Side-chain substitutions in a minibinder for tRNA-specific adenosine deaminase

The target is tRNA-specific adenosine deaminase from a Deltaproteobacteria bacterium.

Target sequence: MTDEEYMRLALLEAESAYDLDEIPIGAVIVDENGRVISKGHNLKEGRKTPILHAEIVALLNLHTQTRRMYLDGCTMYVTLEPCPMCAAALVMERISRIVFAAEDLRYGACGSVYNLVEDRRLNHKIEVTRGVSRDEAEGLMKRFFSKLRED

Starting binder: NEEYDPEKFKRTRKRFSDSPRAKALIERAREAYKSGDDEEMYDAAEEAYELAHEKVFEAIENGEGSEVIIALAMAGAQLVLELLRMIRERRRQ

Predicted structure:
Amino acid sequence: MTDEEYMRLALLEAESAYDLDEIPIGAVIVDENGRVISKGHNLKEGRKTPILHAEIVALLNLHTQTRRMYLDGCTMYVTLEPCPMCAAALVMERISRIVFAAEDLRYGACGSVYNLVEDRRLNHKIEVTRGVSRDEAEGLMKRFFSKLRED
Amino acid sequence: NEEYDPEKFKRTRKRFSDSPRAKALIERAREAYKSGDDEEMYDAAEEAYELAHEKVFEAIENGEGSEVIIALAMAGAQLVLELLRMIRERRRQ
């Protein structure tokens, strides 16, 4: 499968968040054999916390469903550039690659505002591919925030 | 190194990890681990994420430098991942 095809799966997760009135961000984790081994989307419903990011939901699901120690050889596809917290978690999990659709110009930590994926203090570098399916991810985000404004 | 204060980086991480809220979440998860309360372990992990997210984003909103933001992100991620790894260890039993 191509990066765009895997990002389509992450976008399906993002649409699930949209349908729940959550910020439409989705993520999937793909192993070295091309298998999707976890997925997640932004969660808020029924929680007292403001928001769980798609990346953390995907990691939580992975830890409950597999015995995998580290994510070397794995790729995360995520519809919005990870924030500092999520990027740090992915560095610590030793993921090999992050592919993201839309840049986050406020909080993006994979090069836009901060760069945790190449920070020497962290002892792990993550390969980044940006902009895969950007227009689709940005469109979904724009639709979501336009809906909120009109009501 | 030239743009960062290594001691401030370490102090910031330690201050987060030693905070009463972070310590309380670890103890809460340990008690849930002993009692086999998986739902409570998940709740503790989610609250650890919220604490980390809160502290990182407060620092961003307060205009803190990148070294503080990165230190808080690393300390917060460490807390969350420690709890997720406890969940995995519990399931091995």
């Amino acid at each position: 499968m191509t990066d765009e095809e895997y990002m389509r799966l992450a976008l399906l997760e993002a649409e699930s968040a949209y349908d729940l009135d959550e910020i439409p961000i989705g993520a999937v984790i793909v192993d070295e054999n091309g298998r999707v081994i976890s997925k997640g989307h932004n969660l808020k419903e029924g929680r007292k916390t403001p928001i769980l990011h798609a990346e953390i939901v995907a990691l939580l699901n992975l830890h409950t469903q597999t015995r995998r120690m580290y994510l070397d050889g794995c790729t995360m596809y995520v519809t919005l550039e990870p924030c500092p917290m999520c990027a740090a978690a992915l560095v610590m999990e030793r993921i090999s690659r992050i592919v993201f659709a839309a840049e986050d110009l406020r909080y993006g930590a994979c090069g836009s505002v901060y760069n945790l994926v190449e920070d020497r203090r962290l002892n792990h570098k993550i390969e980044v591919t940006r902009g895969v399916s950007r227009d689709e991810a940005e469109g979904l985000m724009k639709r979501f925030f336009s809906k909120l404004r009109e009501d | 190194n030239e743009e960062y204060d290594p001691e401030k980086f370490k102090r910031t991480r330690k201050r987060f990890s030693d905070s009463p809220r972070a310590k309380a979440l670890i103890e809460r998860a340990r008690e849930a681990y002993k009692s086999g309360d998986d739902e409570e372990m998940y709740d503790a992990a989610e609250e650890a994420y919220e604490l980390a997210h809160e502290k990182v984003f407060e620092a961003i909103e307060n205009g803190e430098g990148s070294e503080v933001i990165i230190a808080l992100a690393m300390a917060g991620a460490q807390l969350v991942l420690e709890l997720l790894r406890m969940i995995r260890e519990r399931r091995r039993q």

All structures and binding outcomes here are computed predictions, and none has been measured.

The first candidate carries A73→I in binder helix 4, and this form is predicted to grip the target far less tightly. A73 rests against target P84, whereas isoleucine leaves the binder without a reliable modelled placement. The branched side chain probably needs more room than this spot offers. The starting design remains the current lead.

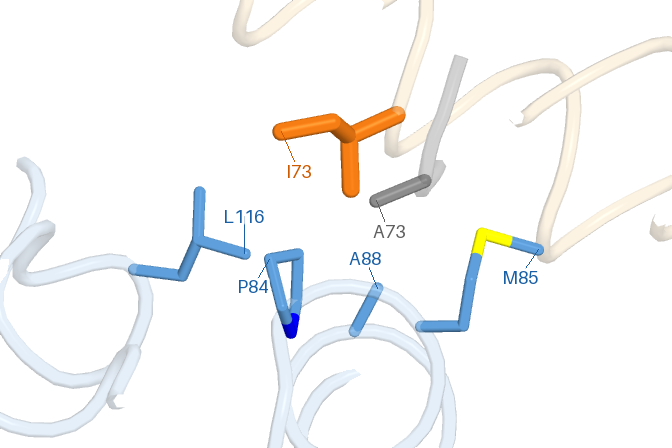
A73→I beside target P84, M85, A88 and L116, with the old side chain gray, the new one orange and target residues blue. The close-ups each come from a single predicted structure, whose polar contacts are dashed; a bond that most other predictions lack is treated as absent in the text.

As I read the prediction, R91→Q in helix 4 is a loss for binding. Arginine lies against target T64, which the shorter glutamine only grazes. That reduced contact may account for the loss, and R91 stays.

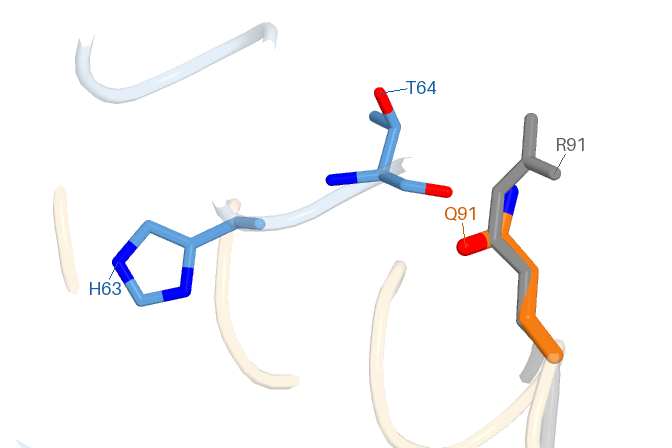
R91→Q near target H63 and T64.

For R85→Y, also in helix 4, the computed verdict is stabilizing for binding. Arginine forms a salt bridge with target E93. Tyrosine hydrogen-bonds to that same residue and also sets its ring against target H63, so it plausibly gains by serving two neighbours. This candidate becomes the current lead.

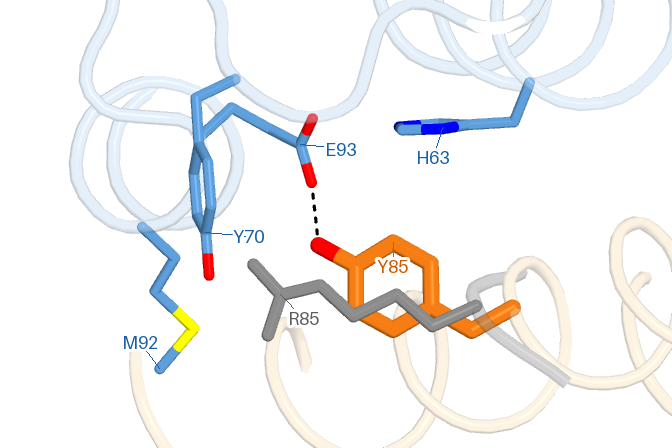
R85→Y among target H63, Y70, M92 and E93.

With H53→Q in helix 3 and Q78→F in helix 4 applied, binding is expected to be reduced. Binder position 53 only brushes the target either way, and position 78 keeps its contact with target M92. Elsewhere, binder E61 loses its hydrogen bond to target Y107, and contacts with target C83 and M69 lapse. Neither substitution can be blamed alone, and both are dropped.

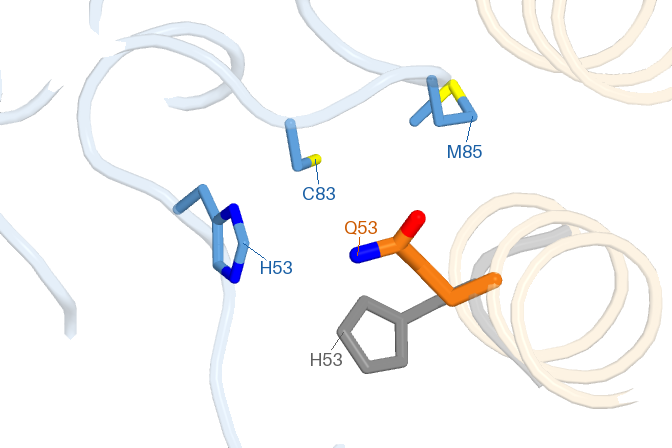
Binder H53→Q near target H53, C83 and M85.

The R91→V form is predicted to grip just as tightly as the current lead. In that lead, R91 has no consistent partner, and valine merely skims target T64, so there seems little to lose. The substitution is not kept.

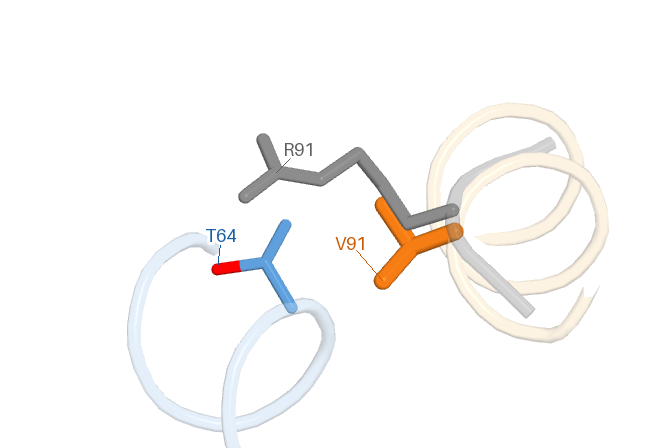
R91→V beside target T64.

The way I see it, F57→M in helix 3 is a predicted loss for binding. Phenylalanine contacts target C83 and Y107, while methionine retains only Y107. A flat, rigid ring probably spans the pair better than a flexible chain does, and F57 stays.

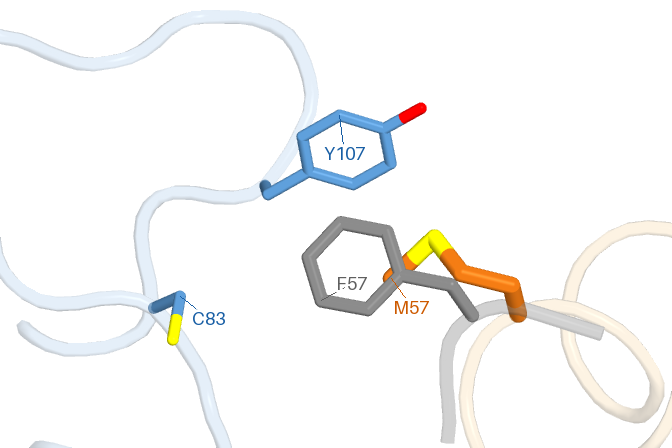
F57→M with target C83 and Y107.

Pairing A77→L with Q78→V in helix 4 earns a computed verdict of strongly destabilizing for binding. Position 77 leaves target A88 and A89 for I56, and position 78 lets go of target M92. The whole binder shifts, and its Y49 loses contact with target L52 and I56. Crowding by leucine is a reasonable guess, but the two effects cannot be separated. Neither is kept.

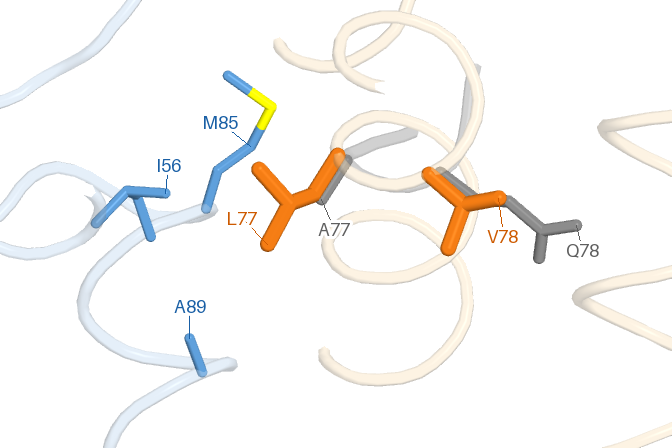
A77→L and Q78→V near target I56, M85 and A89, with the old binder overlaid on the new pose.

With A45→F in helix 3 and S66→R in helix 4 applied, predicted binding is enhanced. F45 lightly touches target I56 and L60, where alanine had no steady contact. R66 lies against target Y114, which serine hardly reached, and arginine's long chain and flat charged tip generally suit aromatic rings. Binder I60 also gains contact with target P84, and binder R92 hydrogen-bonds to the backbone of target R68, although binder E46 loses its salt bridge to target R47. The credit belongs to the pair, and both join Y85 in the current lead.

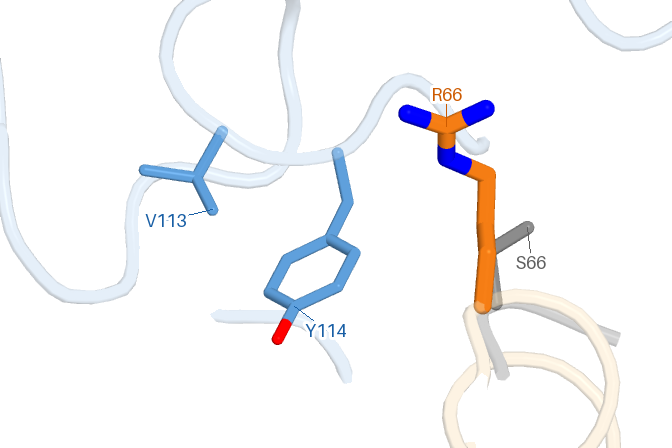
S66→R beside target V113 and Y114.

The form with E46→A in helix 3 and I70→Y in helix 4 is modelled to grip about as tightly as the lead. Alanine removes a negative charge close to target E45. At position 70, tyrosine keeps target L116 but trades L122 for Y114 and N115, hydrogen-bonding to the backbone of the latter. Binder Y49 meanwhile loses its bond to the backbone of target H53. Gains and losses may cancel, and the lead stands.

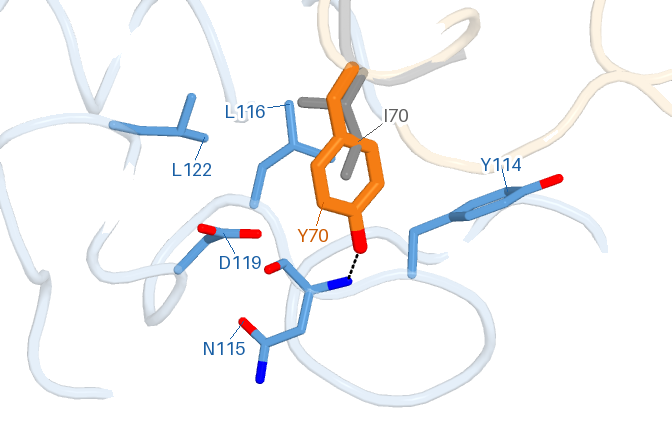
I70→Y among target Y114, N115, L116, D119 and L122.

I read D43→E in helix 3 together with Y85→E as a loss for predicted binding. Position 43 has no steady partner in either form. At 85, glutamate gives up the tyrosine's contacts with target H63 and E93 and may be repelled by the latter. Binder R88 also loses its hydrogen bond to target H63. Position 85 is the likelier cause, though it is not tested alone here, and both substitutions are discarded.

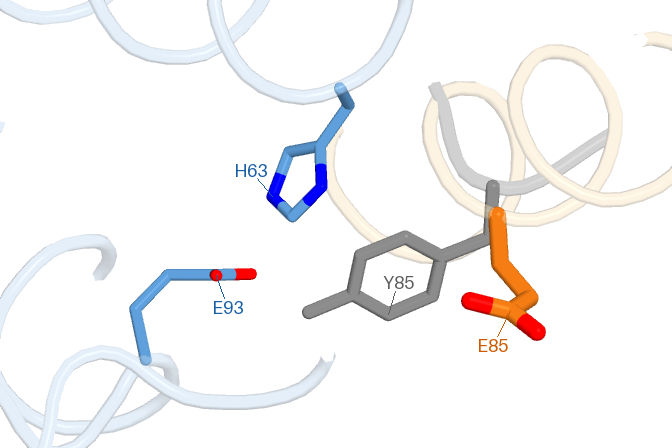
Y85→E near target H63 and E93.

For K34→A in helix 2 with M74→F in helix 4, the modelled verdict is neutral for binding. Position 34 makes no lasting contact before or after. F74 keeps methionine's partners, target A88, M92 and L122, and adds V91 and L116. The wider hydrophobic contact brings no evident benefit, and the lead is unchanged.

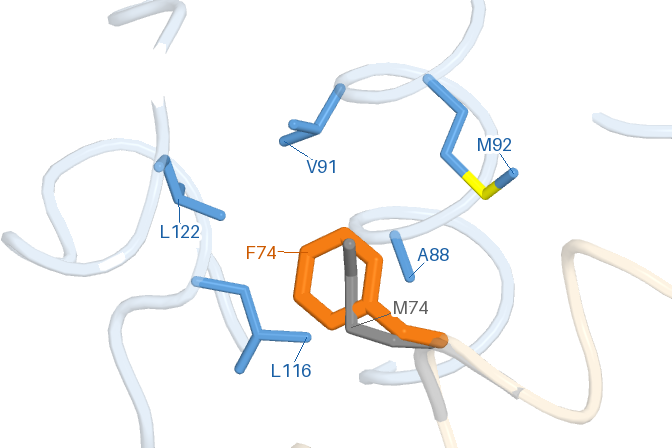
M74→F among target A88, V91, M92, L116 and L122.

With L81→P applied, binding is expected to be greatly reduced. Leucine sits against target A89, M92 and E93, while proline keeps only M92. Proline also lacks the backbone hydrogen-bond donor that a helix needs, so it probably distorts helix 4. That could explain why binder Y42 and Y49, on the neighbouring helix, lose contacts too. L81 stays.

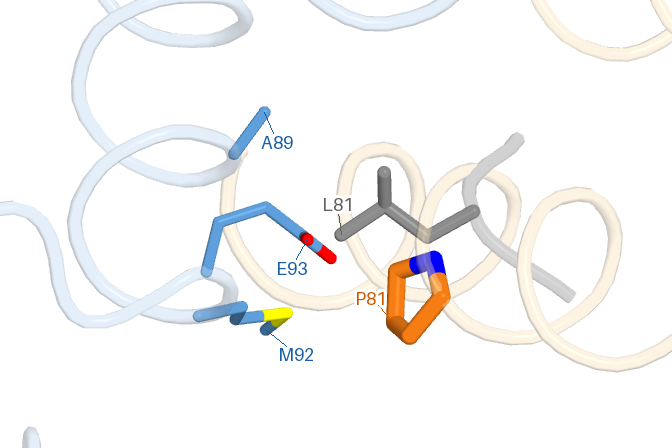
L81→P beside target A89, M92 and E93.

The form combining Y4→F, in the binder's opening loop, with E46→A is predicted to hold the target about as tightly as the lead. Either ring at position 4 leans on target R121, suggesting that the hydroxyl is dispensable. Alanine again removes the like charge near target E45 without a net gain. Neither is carried forward.

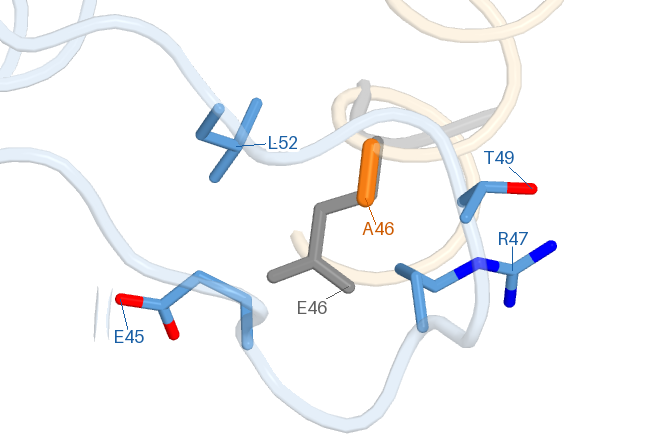
E46→A near target E45, R47, T49 and L52.

To my eye, I69→V in helix 4 is a non-event for computed binding. Valine is one carbon smaller but still reaches target P84 and Y114, which apparently suffices. The lead keeps I69.

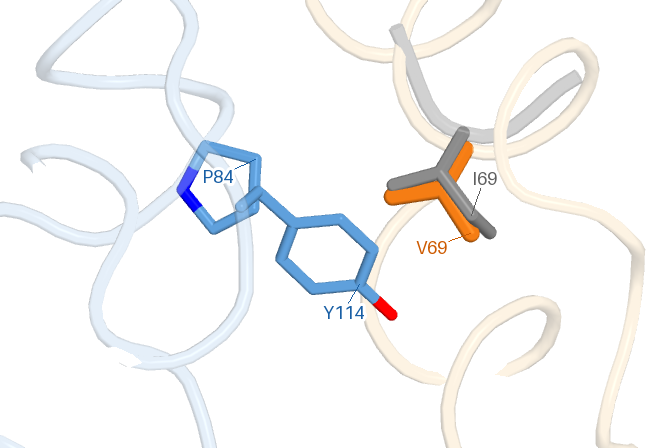
I69→V with target P84 and Y114.

The predicted verdict on E61→D in helix 3 is neutral for binding. Aspartate preserves the hydrogen bond to target Y107 and adds a salt bridge to target R106, while binder R92 loses its bond to the backbone of target R68. Salt bridges often yield little because both charges must shed water to pair. E61 is retained.

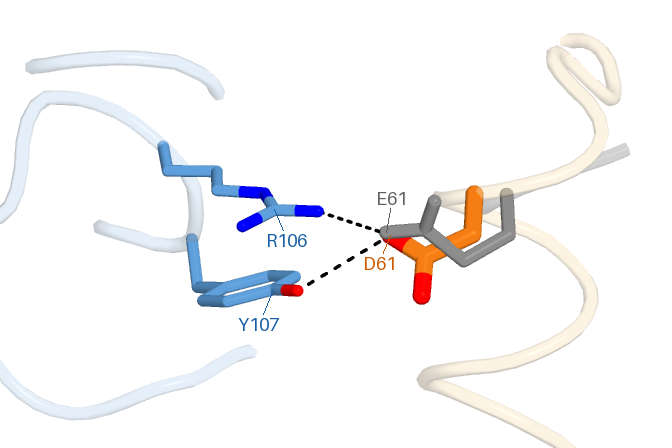
E61→D beside target R106 and Y107.

With E46→K applied, modelled binding is maintained. Lysine turns the like-charge pairing with target E45 into a salt bridge, and binder Y42 trades target L60 for E45. Since negative and positive side chains fare alike, charge at position 46 seems to matter little. The lead stays as it is.

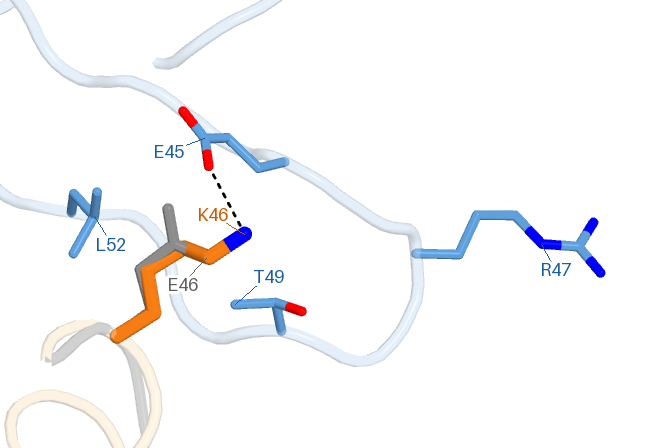
E46→K near target E45, R47, T49 and L52.

The form with M74→F alone is predicted to grip just as tightly. The ring again adds target V91 and L116 to methionine's contacts. Methionine may already cover this hydrophobic patch well enough, and it remains in the lead.

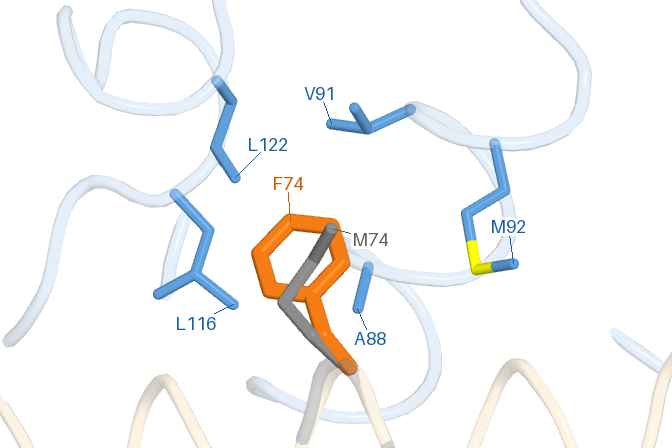
M74→F with target A88, V91, M92, L116 and L122.

As I see it, R91→Q, now made in the current lead, is a non-event for predicted binding, and it is not adopted. Here both arginine and glutamine rest against target T64. In the starting design glutamine only grazed that residue and fared worse, so a substitution's effect can depend on the surrounding sequence.

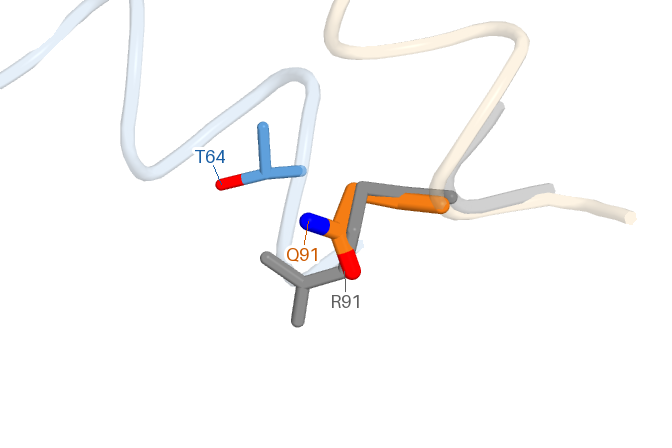
R91→Q beside target T64.

The best design overall carries A45→F, S66→R and R85→Y. It is predicted to bind far better than the starting design, and its interface is modelled with confidence.

Final binder: NEEYDPEKFKRTRKRFSDSPRAKALIERAREAYKSGDDEEMYDAFEEAYELAHEKVFEAIENGEGREVIIALAMAGAQLVLELLYMIRERRRQ

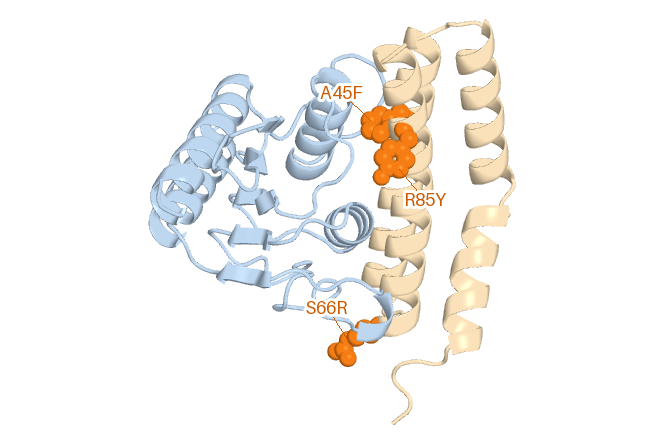
The whole final complex, with the target pale blue, the binder pale orange and the side chains that differ from the start as orange spheres.

The predictions favor a closely fitting, largely hydrophobic face on binder helices 3 and 4. On helix 4, that means a small alanine at 73 against target P84, probably another at 77 against target A88 and A89, and a helix-friendly leucine at 81. Position 85 does best with tyrosine, which reaches both target H63 and E93. On helix 3, phenylalanine is preferred to methionine at 57, beside target C83 and Y107. Binder F45 and R66 are favored as a pair. Binder Y49, L84 and R88 also make extensive contacts, the first around target H53 and the others around target H63, but no alternatives are tested there.

The predictions allow more freedom elsewhere in the binder: isoleucine or valine at 69, methionine or phenylalanine at 74, either acidic residue at 61 and either charge at 46. They argue against added bulk at 73 and proline at 81 and, less certainly, against a large residue at 77 or an acidic one at 85. An extra contact or salt bridge does not by itself ensure better predicted binding.